Mutational analysis of a minibinder designed against a bacterial CinA family protein

Target, a bacterial CinA family protein: MENTLGRLLIQKSLTIAVAESCTGGLIGHMITSVPGSSGYFMGGIISYSNQAKCGLLGVLPDTLRQYGAVSSKTAEEMAKGVREKFNTNIGVSVTGIAGPDGGSIEKPVGTVFMGIAADDKLLSLKYLFKGTREQVKQQAAEAAIENIRRYLNGDTFIPGI

Starting minibinder: QKETPDERYQRALDRAEERYDAQVREAKEQSGNPKEAIKILFERQQKMYELIYKQYEAAVAAQ

Backbone model:
């Protein structure tokens, strides 16, 4: 998956940066496992607090107040912010509730939003992953990498929920 | 002029999320015990996401 993404990014001469929250750096870890990934992966920000989301990625305080850190709007602003910060073609974000705590009835544990910022497009996707904290983190990171690949290929995104 | 399937999918998701947020907020305001109402709303929202995805899949297939 990350090898295939790397080939596409090279073929298309595109660069990428990531903004992580609940995944804790796992997306960057998986991307950098591919030799030569420094040619297209410019870096990332682990915005694990609301202060980091605002200060490093430019997420609006009003967005966090109105929609929360785990929301489509926050994911979009994170993706846009990291793309701008690293001056890349693509910015990708993940924010969610890995658990075991932190969920609600309306946003249970496993709720994850992803943002993709590219060209004139700003997209967000919603998922509800099942499993332990580590399984949610792993699924979210894998889905982020695969959705970038699908975006670049013109394929449908991974089915949500 | 042409809205892509990805753009339609995104717009449908945005509308569904906005409606869901409003419904959850209303349920909390109308009831001292909104838990069961919110659970029903959540379940309906999951089915709505499935429908939106099927429409997206069909739109991509049709080009």
């Amino acid at each position: 998956m990350e090898n295939t993404l790397g080939r596409l990014l090279i073929q298309k001469s595109l660069t990428i940066a990531v903004a992580e929250s609940c995944t804790g750096g796992l997306i960057g870890h998986m991307i950098t496992s591919v030799p030569g990934s420094s040619g297209y992966f410019m870096g990332g920000i682990i915005s694990y607090s609301n202060q980091a989301k605002c200060g490093l990625l430019g997420v609006l305080p009003d967005t966090l107040r109105q929609y929360g850190a785990v929301s489509s709007k926050t994911a979009e602003e994170m993706a846009k912010g990291v793309r701008e910060k690293f001056n890349t073609n693509i910015g990708v974000s993940v924010t969610g509730i890995a658990g075991p705590d932190g969920g609600s009835i309306e946003k249970p544990v496993g709720t994850v939003f992803m943002g993709i910022a590219a060209d004139d497009k700003l997209l967000s996707l919603k998922y509800l992953f099942k499993g332990t904290r580590e399984q949610v983190k792993q699924q979210a990171a894998e889905a982020a990498i695969e959705n970038i690949r699908r975006y670049l290929n013109g394929d449908t995104f991974i089915p949500g929920i | 002029q042409k809205e892509t399937p990805d753009e339609r999918y995104q717009r449908a998701l945005d509308r569904a999320e906005e409606r869901y947020d409003a419904q959850v907020r209303e349920a909390k305001e109308q009831s001292g015990n909104p838990k069961e109402a919110i659970k029903i709303l959540f379940e309906r929202q999951q089915k709505m996401y499935e429908l939106i995805y099927k429409q997206y899949e069909a739109a991509v297939a049709a080009q």

All structures and mutational effects described here are computational predictions, judged at the binding interface, and none is measured.

The first variant carries K28->F in binder helix 1, where the lysine forms a salt bridge with target E106. The predicted effect is strongly negative, and the starting sequence remains the working design. The variant cannot be placed reliably on the target. Phenylalanine cannot pair with a carboxylate, so the loss of the charge pair is a likely cause.

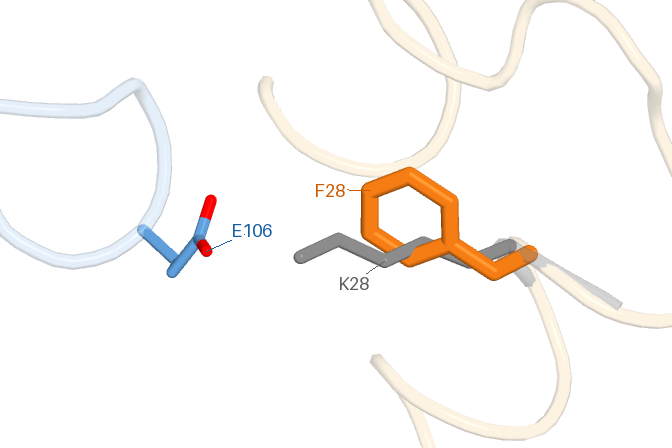
K28->F beside target E106, overlaid on the earlier pose, with the old side chain in gray, the new one in orange and the target in blue. In every panel, a dashed line is a polar contact in that particular model; the text follows the consensus of the predictions, so the two can differ.

E18->L and K35->D are introduced together. Binder E18, in helix 1, has no consistent target contact, and K35, in helix 2, rests against target I105. The modelled interface improves, and both mutations enter the working design. L18 grazes target Y67, while D35 keeps the I105 contact. Such small contact changes do not explain the gain or show which mutation supplies it.

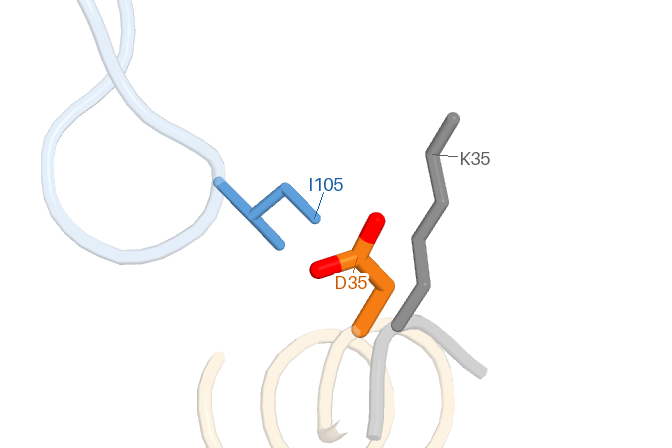
K35->D beside target I105.

D14->Q removes a negative charge close to target E76, and the accompanying F42->Y adds a hydroxyl to a helix 2 ring lying against target E106 and P108. The variant scores below the working design and is dropped. Q14 hydrogen bonds to E76 and Y42 keeps both ring contacts, but the binder shifts. Its D21 gains a salt bridge with target K107, while its Y9 and Q10 lose contacts with target F157, L123 and the S124 backbone. The rearrangement may cost more than the new bonds return.

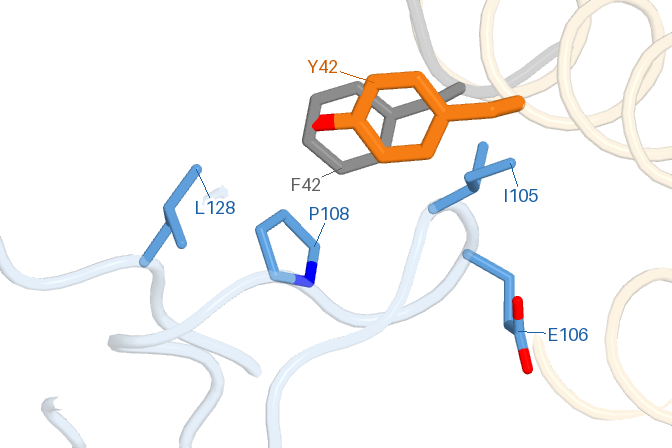
F42->Y with target I105, E106, P108 and L128.

Another variant combines E7->P, Y9->W, D14->P and V24->I, all in helix 1. Binder E7 brushes target K121, Y9 contacts target F157, D14 lies near target E76, and V24 rests on target E106. A large predicted loss follows, and none is retained. No dependable binding orientation emerges. Proline lacks the backbone NH needed for helical hydrogen bonding, so two prolines plausibly disrupt helix 1, although the other mutations may contribute.

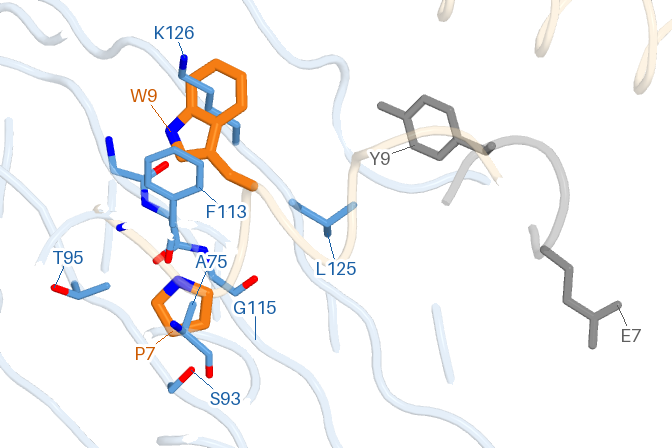
Y9->W and E7->P overlaid on the earlier pose, with target residues including S71, F113, L125 and K126.

K39->R alters a helix 2 lysine that only just reaches target I105. The predicted effect is neutral, and K39 stays. Arginine lies more fully against I105, but this contact, made with the same charge, apparently adds little.

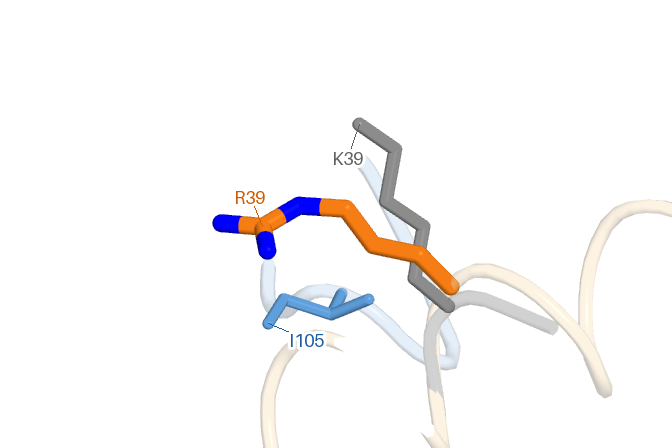
K39->R beside target I105.

L13->H replaces a helix 1 leucine in marginal contact with target strand residues S124 and L125. The modelled interface deteriorates, so leucine is kept. H13 and binder E17 both gain packing against target K126, while binder Y53 loses target I158. A rigid, polar ring may suit this position less well than an aliphatic side chain, even though it makes a new contact.

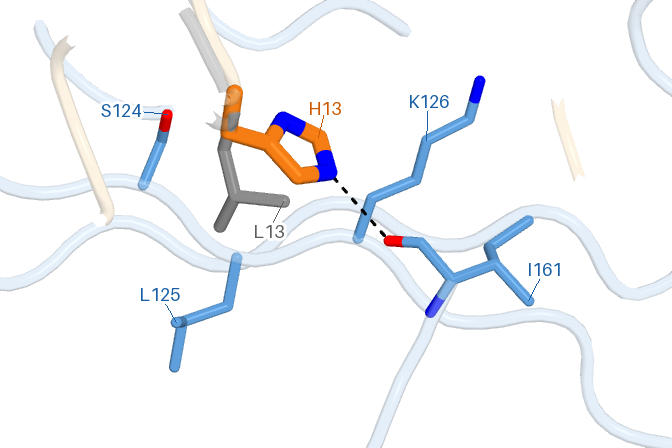
L13->H with target S124, L125, K126 and I161.

E17->L and Y49->F change two binder residues that meet at target K126. E17, in helix 1, forms a salt bridge with it and touches target F113, while Y49, in helix 2, hydrogen bonds to it and lies against both it and target I161. This pair scores far below the working design and is discarded. L17 retains F113 and F49 retains packing on K126, but both polar bonds disappear. The binder also moves, giving up contacts with target E106 and F157. Polar groups at one or both positions probably help set its orientation.

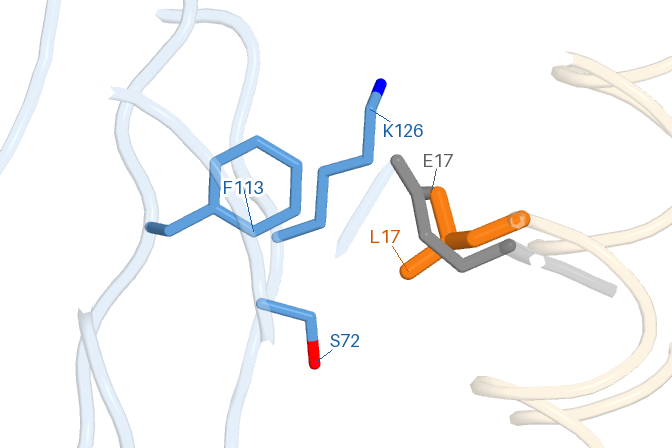
E17->L with target S72, F113 and K126.

E17->I is then paired with Y53->F. Binder E17 contacts target F113 and K126, and Y53, in helix 2, hydrogen bonds to the backbone of target F157 and rests on target I158 and P159. The predicted loss is large, and neither mutation is adopted. The placement of the binder becomes uncertain. Both mutations remove hydrogen-bonding groups, and a second loss with a hydrophobic residue at position 17 casts suspicion there without isolating it.

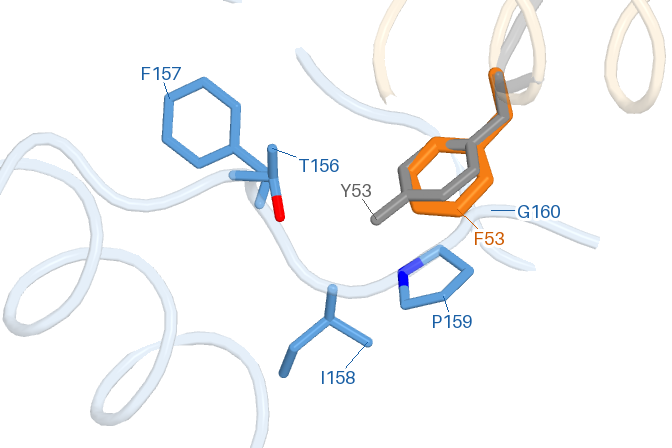
Y53->F overlaid on the earlier pose, with target T156 through G160.

Y53->F is next combined with I38->E. Binder Y53 bonds to the target F157 backbone as before, and I38, also in helix 2, sits against target loop residues I105 and E106. The modelled interface deteriorates sharply, and the working design is unchanged. The prediction settles on no reliable arrangement. A carboxylate beside nonpolar I105 and acidic E106 is a plausible mismatch, though this variant cannot separate it from Y53->F.

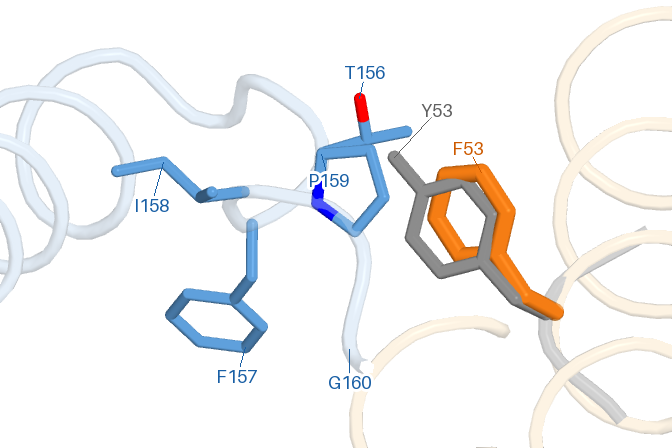
Y53->F from this variant, overlaid on the earlier pose beside target T156 through G160.

Q46->N shortens a helix 2 side chain that lies against I161, the C-terminal residue of the target. The result is a predicted gain, and N46 is carried forward. The I161 contact becomes lighter, and the main changes occur elsewhere. Binder D6 gains a salt bridge with target K121 and contact with target L123, and binder Y9 bonds to the target S124 backbone, while some contacts with target F157 and I158 disappear. The shorter amide may let helix 1 settle against the target strand.

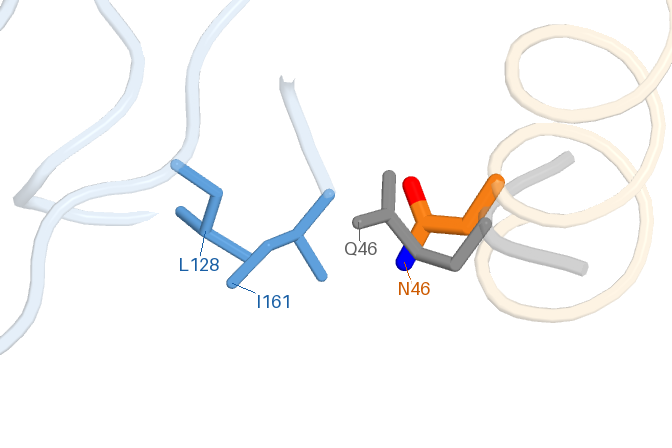
Q46->N with target L128 and I161.

L13->V, D14->N, E50->R and E57->Q are made together. In the working design, L13 touches target S72, D14 hydrogen bonds to S72 near the like-charged target E76, E50 grazes target I161, and E57 rests on target T156. The variant scores above the working design and replaces it. N14 keeps the S72 bond, adds one to the target K73 backbone and packs against target Y67 and K73. R50 lies against I161 and bonds to its backbone, whereas V13 and Q57 make only faint contacts. Binder E17 exchanges its salt bridge with target K126 for contacts with target S71 and S72. The new hydrogen bonds and reduced negative charge may both help, but no single mutation can be credited.

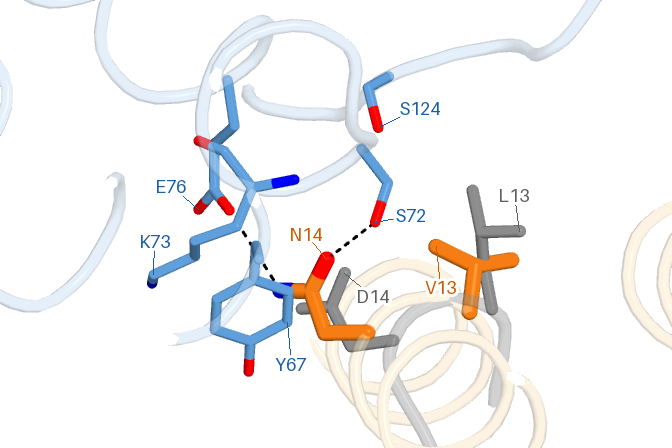
D14->N and L13->V with target Y67, S72, K73, E76 and S124.

Y9->T and Y53->R replace two binder tyrosines. Y9 lies on target L123 and bonds to the target S124 backbone, and Y53 now lies on target L125 while bonding to the target F157 backbone. The predicted effect is strongly negative, so both tyrosines stay. Neither new residue holds a consistent target contact. The strand leucines probably favor broad aromatic surfaces, which short threonine and charged, flexible arginine do not supply.

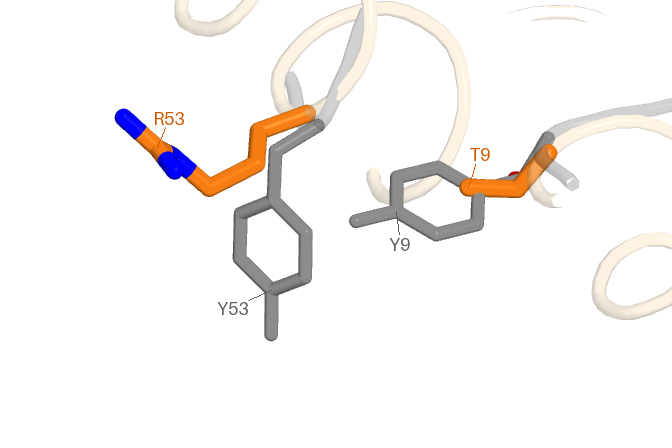
Y53->R and Y9->T, with the earlier binder overlaid on the new pose and no target residue near enough to draw.

Y49->I removes the binder ring that rests against target K126 and I161. It brings a large predicted loss and is not kept. I49 reaches only I161, and the binder shifts, with D6 losing its hold on target K121 and L122. Binder E17 regains its K126 salt bridge, which evidently does not compensate. A short, branched side chain seems unable to span the two target residues as the ring does.

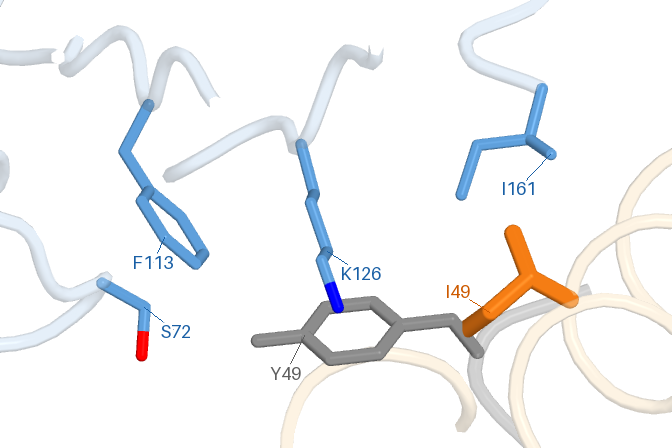
Y49->I with target S72, F113, K126 and I161.

Y20->K and D21->Q alter neighbors in helix 1. Binder Y20 packs against target E106 and bonds to its backbone, while D21 skims target Q66 and Y67. The modelled interface deteriorates severely, and both mutations are set aside. No trustworthy placement is obtained. Loss of Y20 is the likelier cause, given its more substantial contacts, and offering a positive charge near E106 does not appear to be enough.

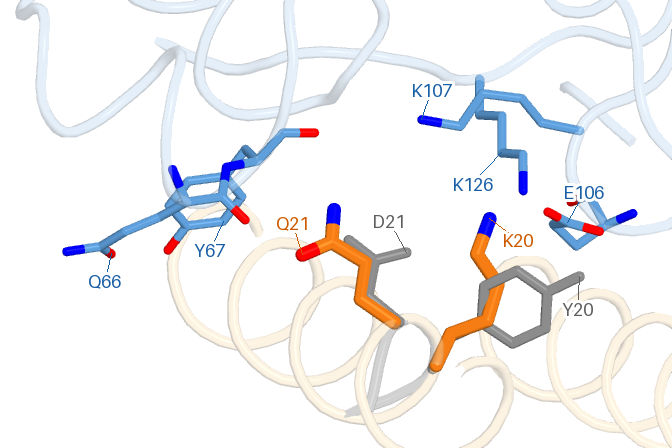
Y20->K and D21->Q overlaid on the earlier pose, with target Q66, Y67, E106, K107 and K126.

N14->D restores the original aspartate, in combination with Y53->F. Binder N14 contacts target Y67, S72 and K73, and Y53 contacts target L125 and the F157 backbone. The variant scores about level with the working design, which is retained. D14 again sits near target E76 without the asparagine's hydrogen bonds, and F53 rests on target P159 without the backbone bond. Binder Q10 gains a bond to S72, and binder E17 pairs with target K126. Unless the two mutations offset each other, neither the N14 amide nor the Y53 hydroxyl is essential here. This points to E17->I and I38->E in the earlier losses involving Y53->F, although the background sequence differs.

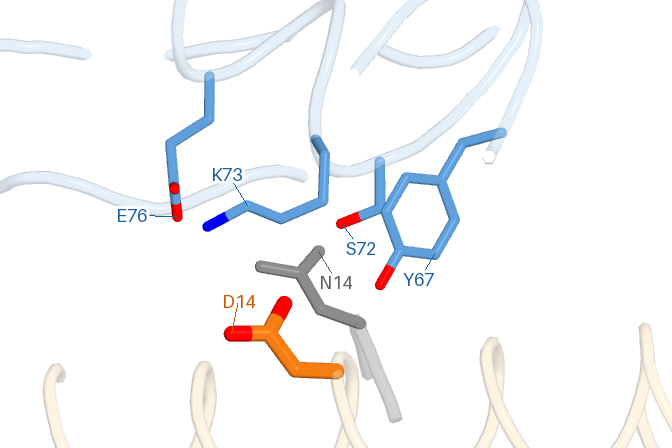
N14->D with target Y67, S72, K73 and E76.

K39->R is tested in the current background, where the binder lysine still only brushes target I105. The modelled interface is essentially unchanged, and lysine is kept. Arginine makes equally marginal contact, consistent with a peripheral position that accepts either basic residue.

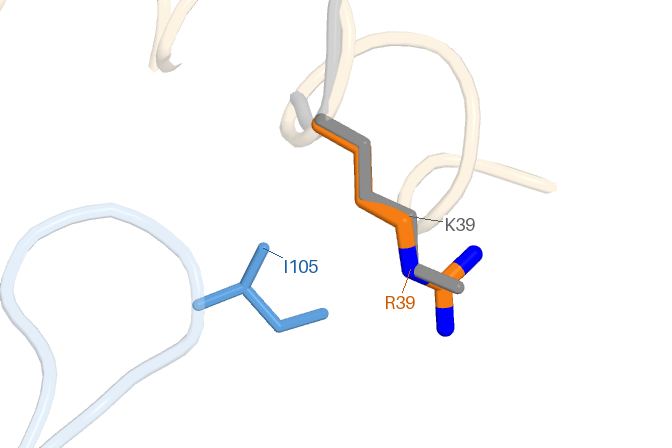
K39->R next to target I105.

D6->N and D35->N neutralize two binder aspartates. D6 packs against target K121, forms a salt bridge with it and bonds to the target L122 backbone, while D35 touches target I105. The pair scores far below the working design and is not adopted. N35 keeps the I105 contact, but N6 moves to target F157 as the binder shifts, and binder Y9 leaves target L123 and S124 for L125 and F157. Loss of the charge pair with K121 is the more likely cause, although D6->N is not tested alone.

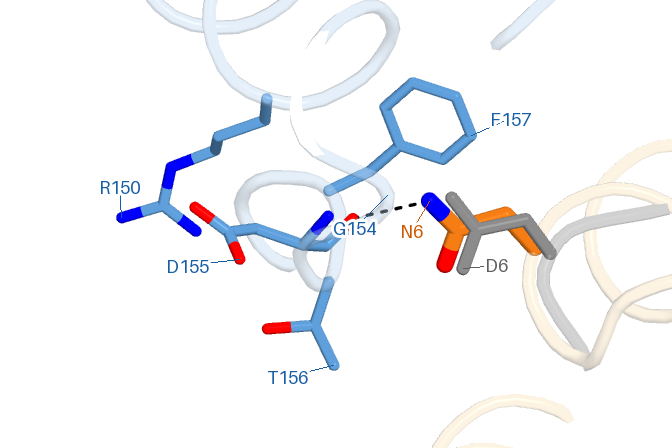
D6->N, with the earlier binder overlaid on the new pose, beside target R150, G154, D155, T156 and F157.

F42->W enlarges the binder ring that rests on target E106 and P108. There is no appreciable predicted gain or loss, and F42 remains. W42 keeps both contacts and also reaches target L128, suggesting that the site has room for a larger ring but draws little benefit from it.

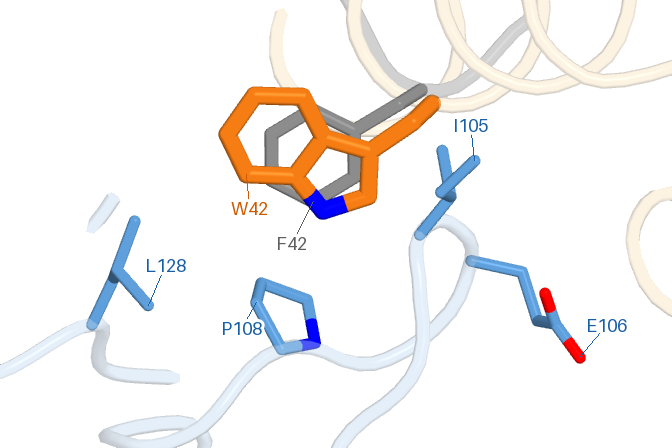
F42->W with target I105, E106, P108 and L128.

The best design overall carries L13->V, D14->N, E18->L, K35->D, Q46->N, E50->R and E57->Q. It scores far above the starting minibinder, and its interface is predicted with confidence.

Final minibinder: QKETPDERYQRAVNRAELRYDAQVREAKEQSGNPDEAIKILFERQNKMYRLIYKQYQAAVAAQ

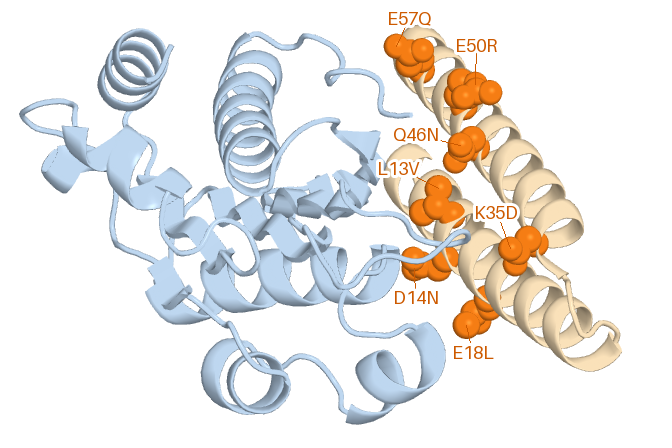
The final complex, with the target in pale blue, the binder in pale orange and side chains that differ from the start as orange spheres.

Taken together, the predictions favor a binder whose two helices engage several patches of this target. Along the target strand from K121 to K126, they favor an acidic residue at binder position 6, a hydrogen-bonding Q10 (never varied), and aromatic rings at positions 9, 49 and 53. Of these, only position 49 is tested alone, and the hydroxyl at 53 appears dispensable. At the target loop from I105 to P108, the favored binder has a positive K28 to pair with target E106, surrounded by Y20, nonpolar V24 and I38, and either phenylalanine or tryptophan at 42.

Near target Y67, S72 and K73, the favored binder keeps a polar E17, with a small polar residue at 14 and aliphatic residues at 13 and 18. At target I161, the predictions prefer the shorter amide N46 to glutamine. Binder R50, like V13, N14, L18, D35 and Q57, is supported only as part of a group. The predictions disfavor replacing K28 with phenylalanine, Y49 with isoleucine or L13 with histidine. On the weaker evidence of combined mutations, they also disfavor prolines in helix 1, hydrophobic residues at 17, an acid at 38, a neutral residue at 6, and removal of the rings at 9, 20 and 53.